Engineer: The target is a DUF4303 domain-containing protein from Paenibacillaceae.

Target sequence: MEHFFEIFQKQMVDALRADCTELIKHIGAERLYAVALVTDSDAGTVYLGMNTEESLQRRVEYYNREMDGGYSSDHPTLRWMPDEWGYSDSDLGRSRLVEVSNMLLNREDYSDESRAAFYEAATQALQKLDEEGVFASIPRSSLTLFVSVTDDDEAEQVEDYSAKRLNPEEVYQQFAERFDGIEDAEE

Starting minibinder: EDIEDLTPKELYYRVSYYMHRFRQQTGSPGPSLYDLARHIAESSDDDDDPENFLEFAEAFLRLR

The two are predicted to dock like this:
Amino acid sequence: MEHFFEIFQKQMVDALRADCTELIKHIGAERLYAVALVTDSDAGTVYLGMNTEESLQRRVEYYNREMDGGYSSDHPTLRWMPDEWGYSDSDLGRSRLVEVSNMLLNREDYSDESRAAFYEAATQALQKLDEEGVFASIPRSSLTLFVSVTDDDEAEQVEDYSAKRLNPEEVYQQFAERFDGIEDAEE
Amino acid sequence: EDIEDLTPKELYYRVSYYMHRFRQQTGSPGPSLYDLARHIAESSDDDDDPENFLEFAEAFLRLR
Repeated sequence: MEHFFEIFQKQMVDALRADCTELIKHIGAERLYAVALVTDSDAGTVYLGMNTEESLQRRVEYYNREMDGGYSSDHPTLRWMPDEWGYSDSDLGRSRLVEVSNMLLNREDYSDESRAAFYEAATQALQKLDEEGVFASIPRSSLTLFVSVTDDDEAEQVEDYSAKRLNPEEVYQQFAERFDGIEDAEE
Repeated sequence: EDIEDLTPKELYYRVSYYMHRFRQQTGSPGPSLYDLARHIAESSDDDDDPENFLEFAEAFLRLR
């Protein structure tokens, strides 16, 4: 079991390095502001999501057309929910992360310890890519890295903990406050 | 029914769950929440209640 995530970690880092490099080229001159590794509540699969300010704005304009207005770039669903984002490893002709995701899916151990080991592996992989300079062309104060989970029991904890570890304090604080406008309502 | 008791943050993660399930089931990068809600509303035999999902997706997207 510990050997699975040792091997998995190395393969994930290699796949992420390739896929992030190609996605950043695909994005071109757009201003990348978020990169996430995205999983489900079982930690059964993983995909890479990215979003830019330009793609976010296009999504805001789409929702304002289709849903009678009222959306902004600060809407937390549009800004921070990776399934709304404009870019993922699926935009690549051949994502290497797909093979890693299948390896993860087919593992034998789905205990709570295994899920925690995945969250740690995903966080460390993003950290390693950042240390290697994969994101060096993006102003670091403008970029948020995190691990995203779609289950509401653990999701906020995993997202906040990974963001705290992966980002400068100022970047983390903006991310940590992502729900303030909708929870605190009125001013 | 329980949807009316959800805080905006709880609703956010509930919506996130359904959008991710759609991506897993279809193998595609995922539609917008609007496209997902429409797809579920048009399906008669989903595991989830389409009217409840559509109602709460619309409530969350409209904010407050």

Analyst: All structures and binding outcomes here are computed predictions, not experimental measurements.

Engineer: What does p.Lys9Arg + p.Met19Leu do in the binder? Lys9 salt-bridges target Glu156 and touches Phe179; Met19 lies against target Asp83 and Glu84.

Analyst: The design ranks about the same, so the starting binder remains the current lead. Arginine keeps both partners, probably because it keeps the charge, while leucine reaches only Asp83.

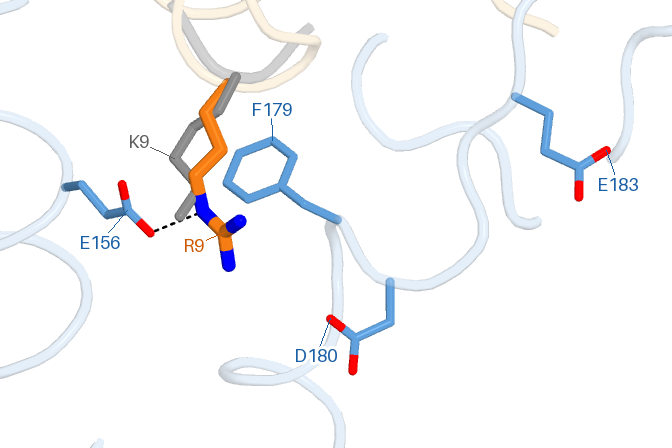
Binder p.Lys9Arg near target Glu156 and Phe179, with the old side chain gray, the new orange and target residues blue. In every panel, a dashed line is a polar contact in that particular model; the discussion ignores those that don't recur across predictions.

Engineer: And p.His20Phe + p.Tyr34Leu? His20 touches target Asp40, Tyr47 and Thr150, with a backbone hydrogen bond to Asp83. Tyr34 touches target Tyr62, Glu66 and Met67, with one to Tyr63.

Analyst: The modelled interface improves, making this the current lead. Phe20 loses the Asp83 bond but adds target Val38 and Thr39; Leu34 keeps its partners and also rests against target Tyr63. Better nonpolar packing may outweigh binder Arg23's lost salt bridge to Asp83, though neither substitution is isolated.

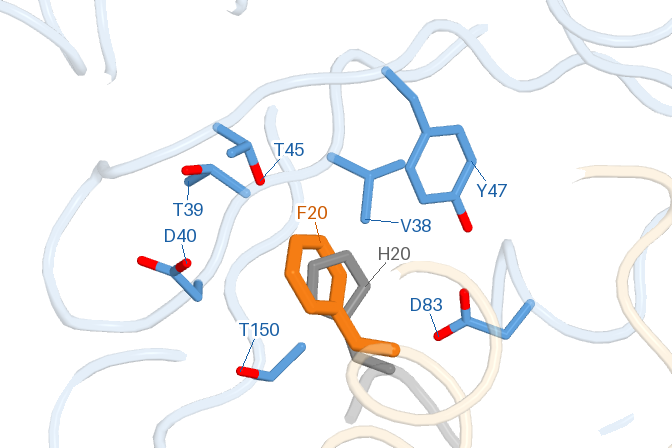
Binder p.His20Phe among target Val38, Thr39, Asp40, Tyr47 and Thr150.

Engineer: What about p.Leu33Val? Leu33 makes backbone hydrogen bonds to target Tyr63 and Glu84.

Analyst: It is predicted to bind far more tightly and becomes the current lead. Val33 keeps both bonds and nestles against Glu84. Binder Phe60 gains target Met81, and binder Arg62 bonds to target Asp184 and Ala185. The shorter side chain may let the whole binder seat better.

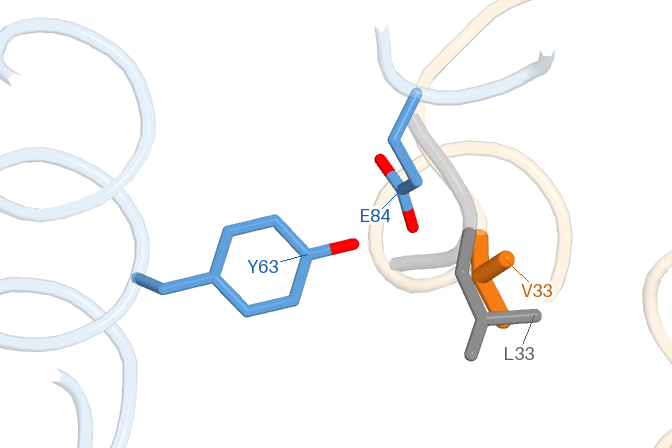
Binder p.Leu33Val beside target Tyr63 and Glu84.

Engineer: How does p.Ser16Tyr + p.Tyr17Arg fare? Both old residues touch target Thr150; Ser16 also meets Met81 and hydrogen-bonds to Asp83.

Analyst: It ranks worse. Tyr16 bonds to target Ser148 instead of Asp83, and Arg17 shifts to target Asp151. Binder Phe20, Arg23 and Gln24 each lose a contact, suggesting that added bulk displaces the first helix.

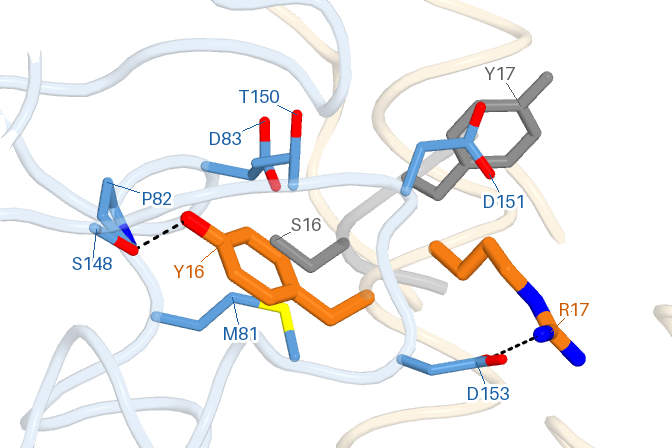
Binder p.Ser16Tyr + p.Tyr17Arg near target Asp83, Ser148, Thr150 and Asp151.

Engineer: And p.Asp35Asn? Asp35 leans on target Tyr62 and hydrogen-bonds to it.

Analyst: Predicted binding is essentially unchanged, and the current lead stays. Asparagine keeps the hydrogen bond, so the charge seems dispensable.

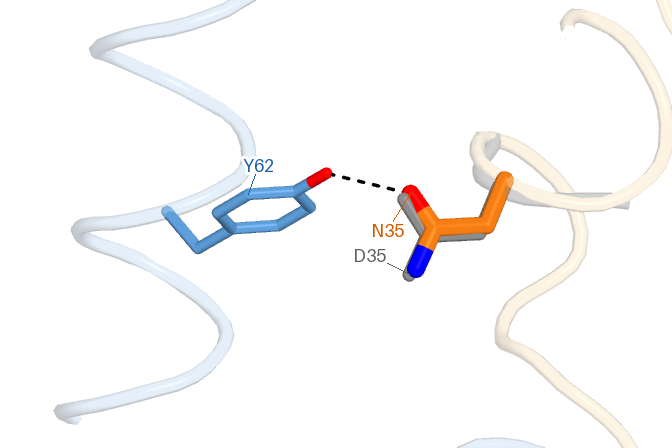
Binder p.Asp35Asn beside target Tyr62.

Engineer: What of p.Lys9Glu + p.Leu63Gln? Lys9 pairs with target Glu156. Leu63, in the binder's tail, touches target Ile182 and makes a backbone hydrogen bond to His75.

Analyst: The pair is predicted to destabilize the complex greatly. Gln63 keeps those contacts, but Glu9 puts a negative charge beside Glu156. Repulsion is a plausible cause, although the glutamine may contribute.

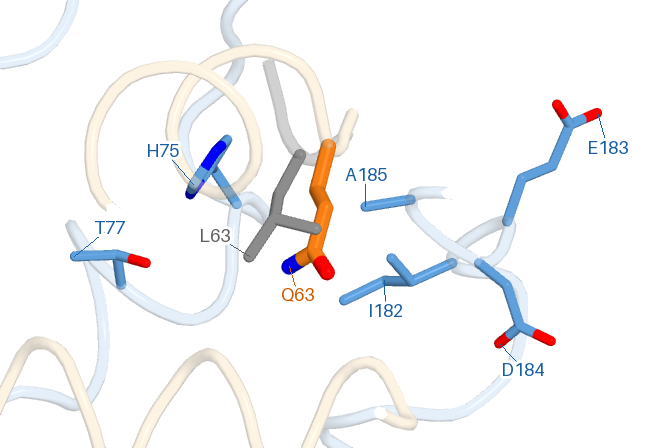
Binder p.Leu63Gln near target His75 and Ile182.

Engineer: And p.Gly30Pro + p.Leu61Phe? Gly30, in a loop, has no stable partner. Leu61, in the third helix, touches target Tyr63 and makes a backbone hydrogen bond to Tyr71.

Analyst: This design is more likely to bind, by the model, and becomes the current lead. Phe61 adds target Met67, Pro30 grazes target Asp83, and binder Pro31 gains a backbone bond to target Arg59, while binder Leu63 leaves Ile182. A stiffer loop, broader aromatic packing or both could be responsible.

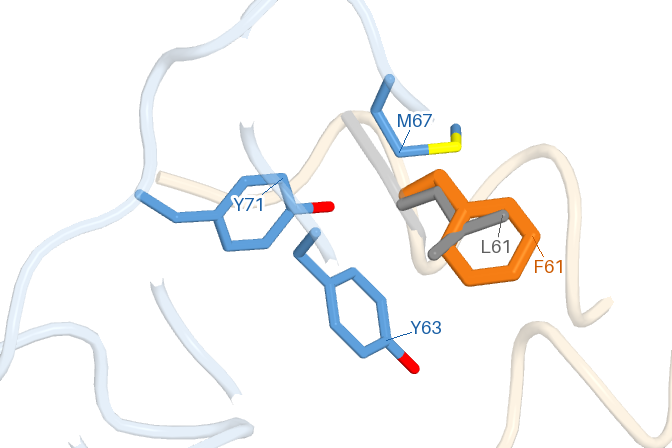
Binder p.Leu61Phe among target Tyr63, Met67 and Tyr71.

Engineer: What happens with p.Thr7Ser + p.Leu63Arg? Thr7 has no lasting contact, and Leu63 has its backbone bond to target His75.

Analyst: The modelled interface deteriorates sharply. Neither new residue holds the target, and the His75 bond disappears. Arginine may unsettle the tail, but it is not tested alone.

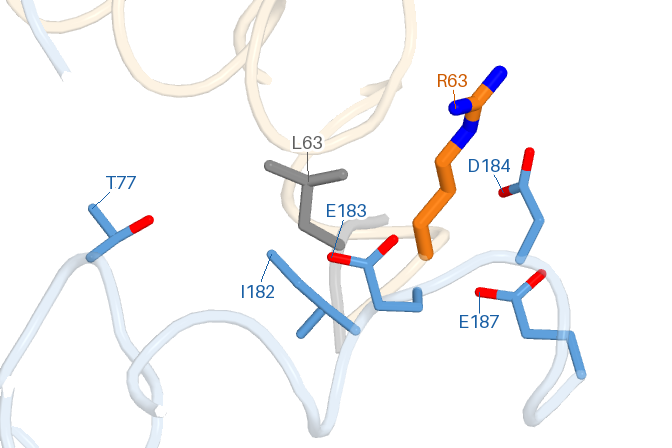
Binder p.Leu63Arg near target Thr77, Ile182 and Asp184.

Engineer: And p.Phe60Leu? Phe60 sits against target Thr77 and Met81.

Analyst: It is predicted to bind more weakly. Leucine keeps only Thr77, probably being too small to span both.

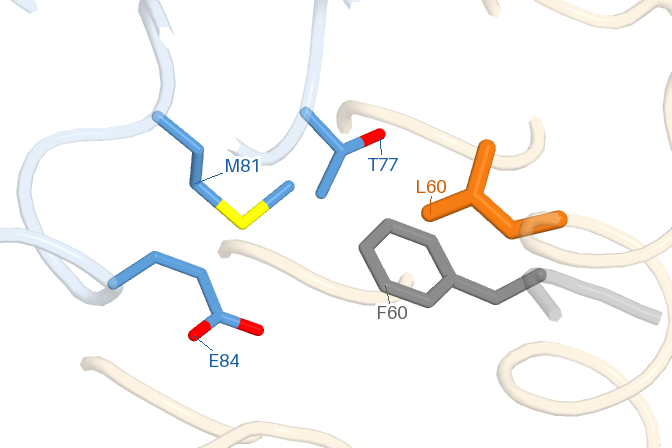
Binder p.Phe60Leu beside target Thr77 and Met81.

Engineer: What about p.Lys9Arg alone? Lys9 still meets target Glu156 and Phe179.

Analyst: It ranks about level with the current lead, which stays. Arginine preserves the salt bridge and packing, so either positive residue seems to serve.

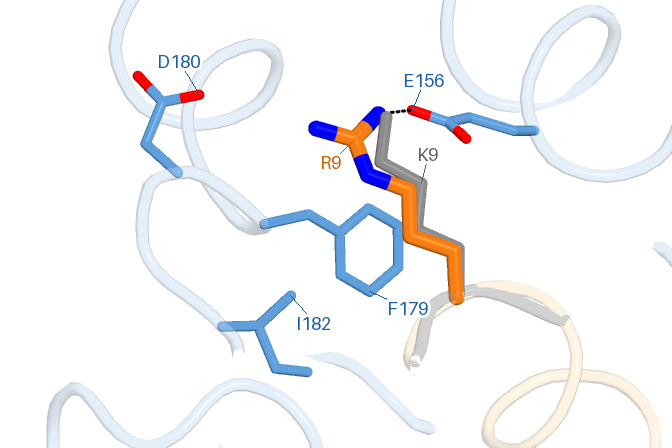
Binder p.Lys9Arg near target Glu156, Phe179 and Ile182.

Engineer: How about p.Asn52Asp + p.Leu63Arg? Asn52 has no regular partner, while Leu63 bonds to target His75.

Analyst: By the model, this is far less likely to bind. Neither replacement engages the target steadily. Arg63 again accompanies loss of the His75 bond, making it the likelier cause.

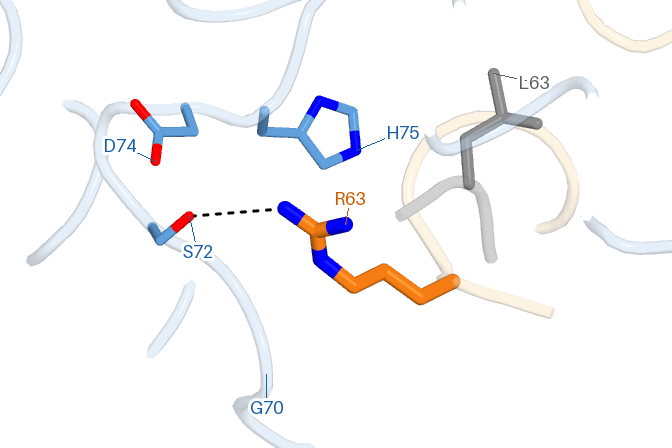
Binder p.Leu63Arg near target Asp74 and His75, with the old binder overlaid on the new pose.

Engineer: And p.Leu63Asn alone, at that same contact with target His75?

Analyst: It ranks far worse. Asparagine finds no stable partner, and binder Phe60 loses target Met81. This isolates position 63, where a hydrophobic side chain may help hold the tail in place.

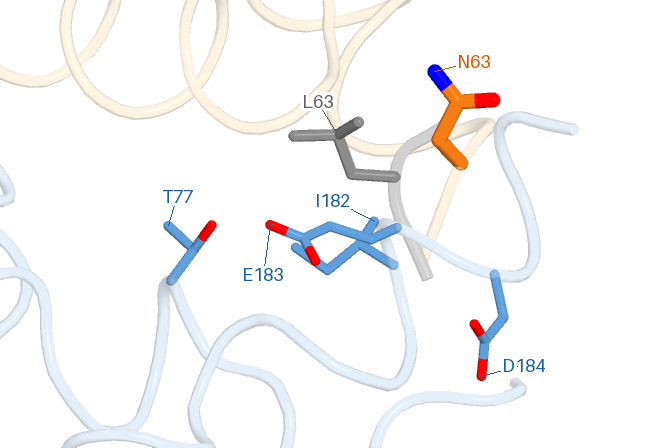
Binder p.Leu63Asn near target Thr77 and Ile182.

Engineer: What does p.Glu10Asp + p.Phe60Trp do? Glu10 makes no persistent contact; Phe60 spans target Thr77 and Met81.

Analyst: The modelled interface deteriorates. Asp10 stays unengaged, and tryptophan, like leucine, loses Met81. Phenylalanine's shape probably matters more than sheer size, though an effect of Asp10 cannot be excluded.

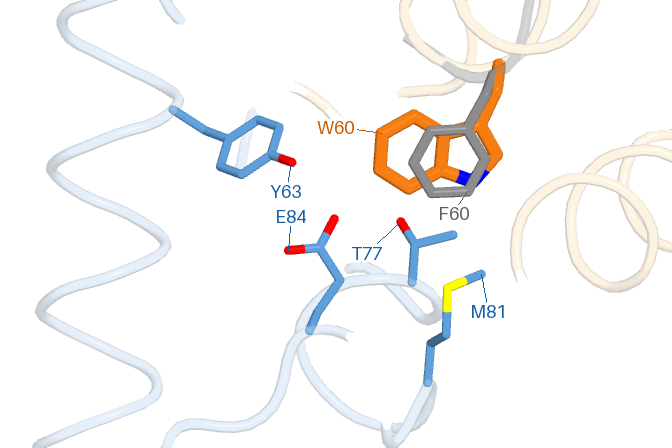
Binder p.Phe60Trp among target Tyr63, Thr77 and Met81.

Engineer: And p.Lys9Tyr, replacing the lysine against target Glu156 and Phe179?

Analyst: It is predicted to bind much more weakly. Tyrosine keeps Phe179 but loses the salt bridge, which points to charge as this position's main contribution.

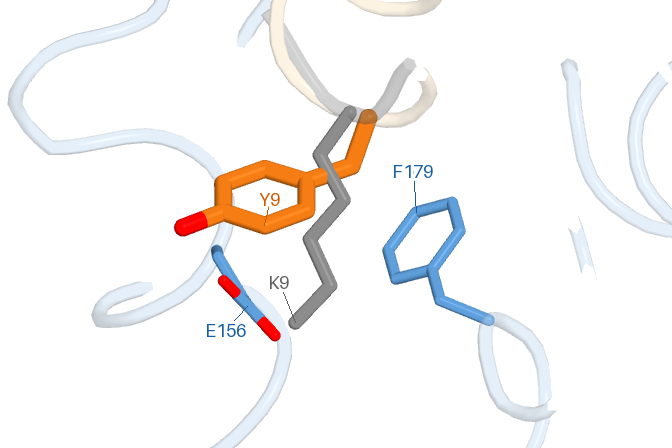
Binder p.Lys9Tyr beside target Glu156 and Phe179.

Engineer: What about p.Glu10Gln + p.Arg14Leu? Neither old residue consistently touches the target.

Analyst: The ranking hardly moves, and the current lead stays. The new residues also lack steady partners, which probably explains the tolerance.

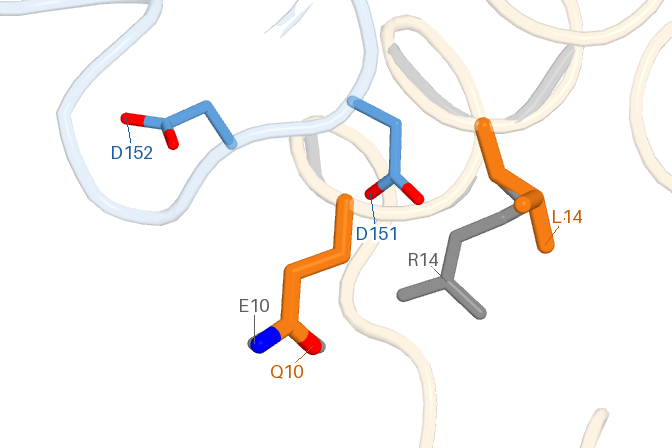
Binder p.Glu10Gln + p.Arg14Leu with target Asp151 and Asp152.

Engineer: And p.Tyr13Ala + p.Tyr17Thr? Tyr13 lies against target Ala155, Glu156, Glu159 and Phe179, hydrogen-bonding to Glu159 and Arg178. Tyr17 touches target Thr150, and their backbones hydrogen-bond.

Analyst: The design is much less likely to bind, by the model. It cannot be placed reliably on the target, so its contacts are unknown. Losing Tyr13's ring and hydroxyl plausibly removes an anchor, but Thr17 may share the blame.

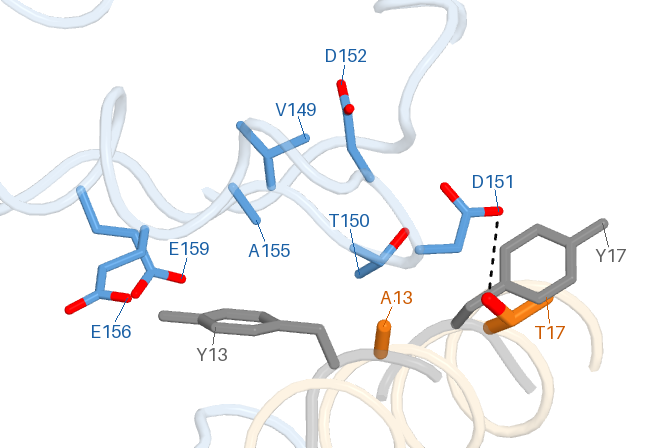
Binder p.Tyr13Ala + p.Tyr17Thr with target Thr150, Ala155, Glu156 and Glu159.

Engineer: How does p.Leu63Tyr fare, given leucine's backbone bond to target His75?

Analyst: It is predicted to destabilize the complex, though less than asparagine. The tyrosine keeps that bond and adds target Ile182, Glu183 and Asp184, so its own contacts do not explain the result. Losses elsewhere, including binder Ser16's bond to target Asp83, may reflect a shifted fit.

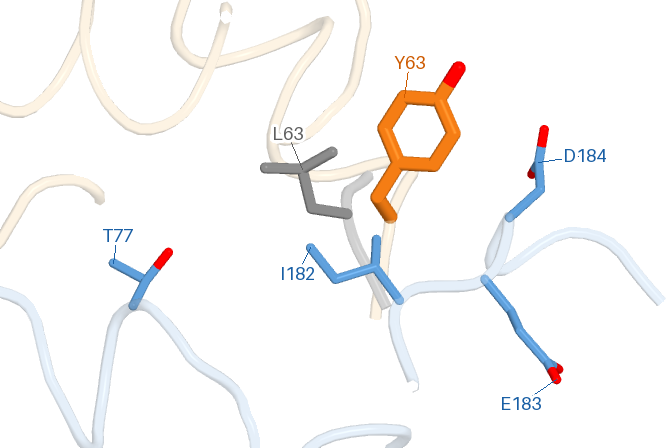
Binder p.Leu63Tyr near target Ile182, Glu183 and Asp184.

Engineer: Which design is best overall?

Analyst: The one carrying p.His20Phe + p.Gly30Pro + p.Leu33Val + p.Tyr34Leu + p.Leu61Phe. It ranks far better than the start, with a confidently predicted interface.

Its sequence: EDIEDLTPKELYYRVSYYMFRFRQQTGSPPPSVLDLARHIAESSDDDDDPENFLEFAEAFFRLR

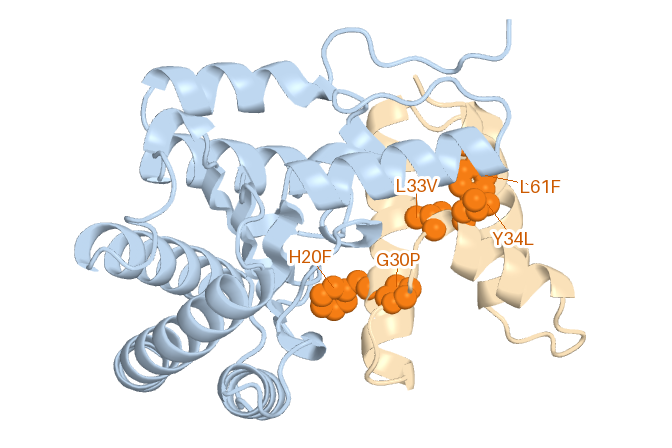
The final complex, with the target pale blue, the binder pale orange and substituted side chains as orange spheres.

Engineer: What does this target want from a binder?

Analyst: On the binder's first helix, the predictions favor lysine or arginine at 9 opposite target Glu156. Binder Tyr12 and Tyr13 combine ring packing on target Phe179 with hydrogen bonds, although Tyr12 is never varied. Paired substitutions suggest keeping a small serine at 16 and tyrosine at 17, and placing phenylalanine at 20 against target Val38 and Tyr47.

Further along, they favor compact valine at 33 beside target Glu84, phenylalanine at 60 across target Thr77 and Met81, and leucine at 63. Hydrophobic Leu34 and Phe61 cover target Tyr63 and Met67, and Pro30 may stiffen the binder's loop, but each is supported only as half of a pair. Binder positions 10, 14 and 35 tolerate some change.

The predictions argue against losing the positive charge at 9, removing the rings at 13 and 17 together, crowding 16, resizing 60, or putting polar, charged or bulky aromatic residues at 63.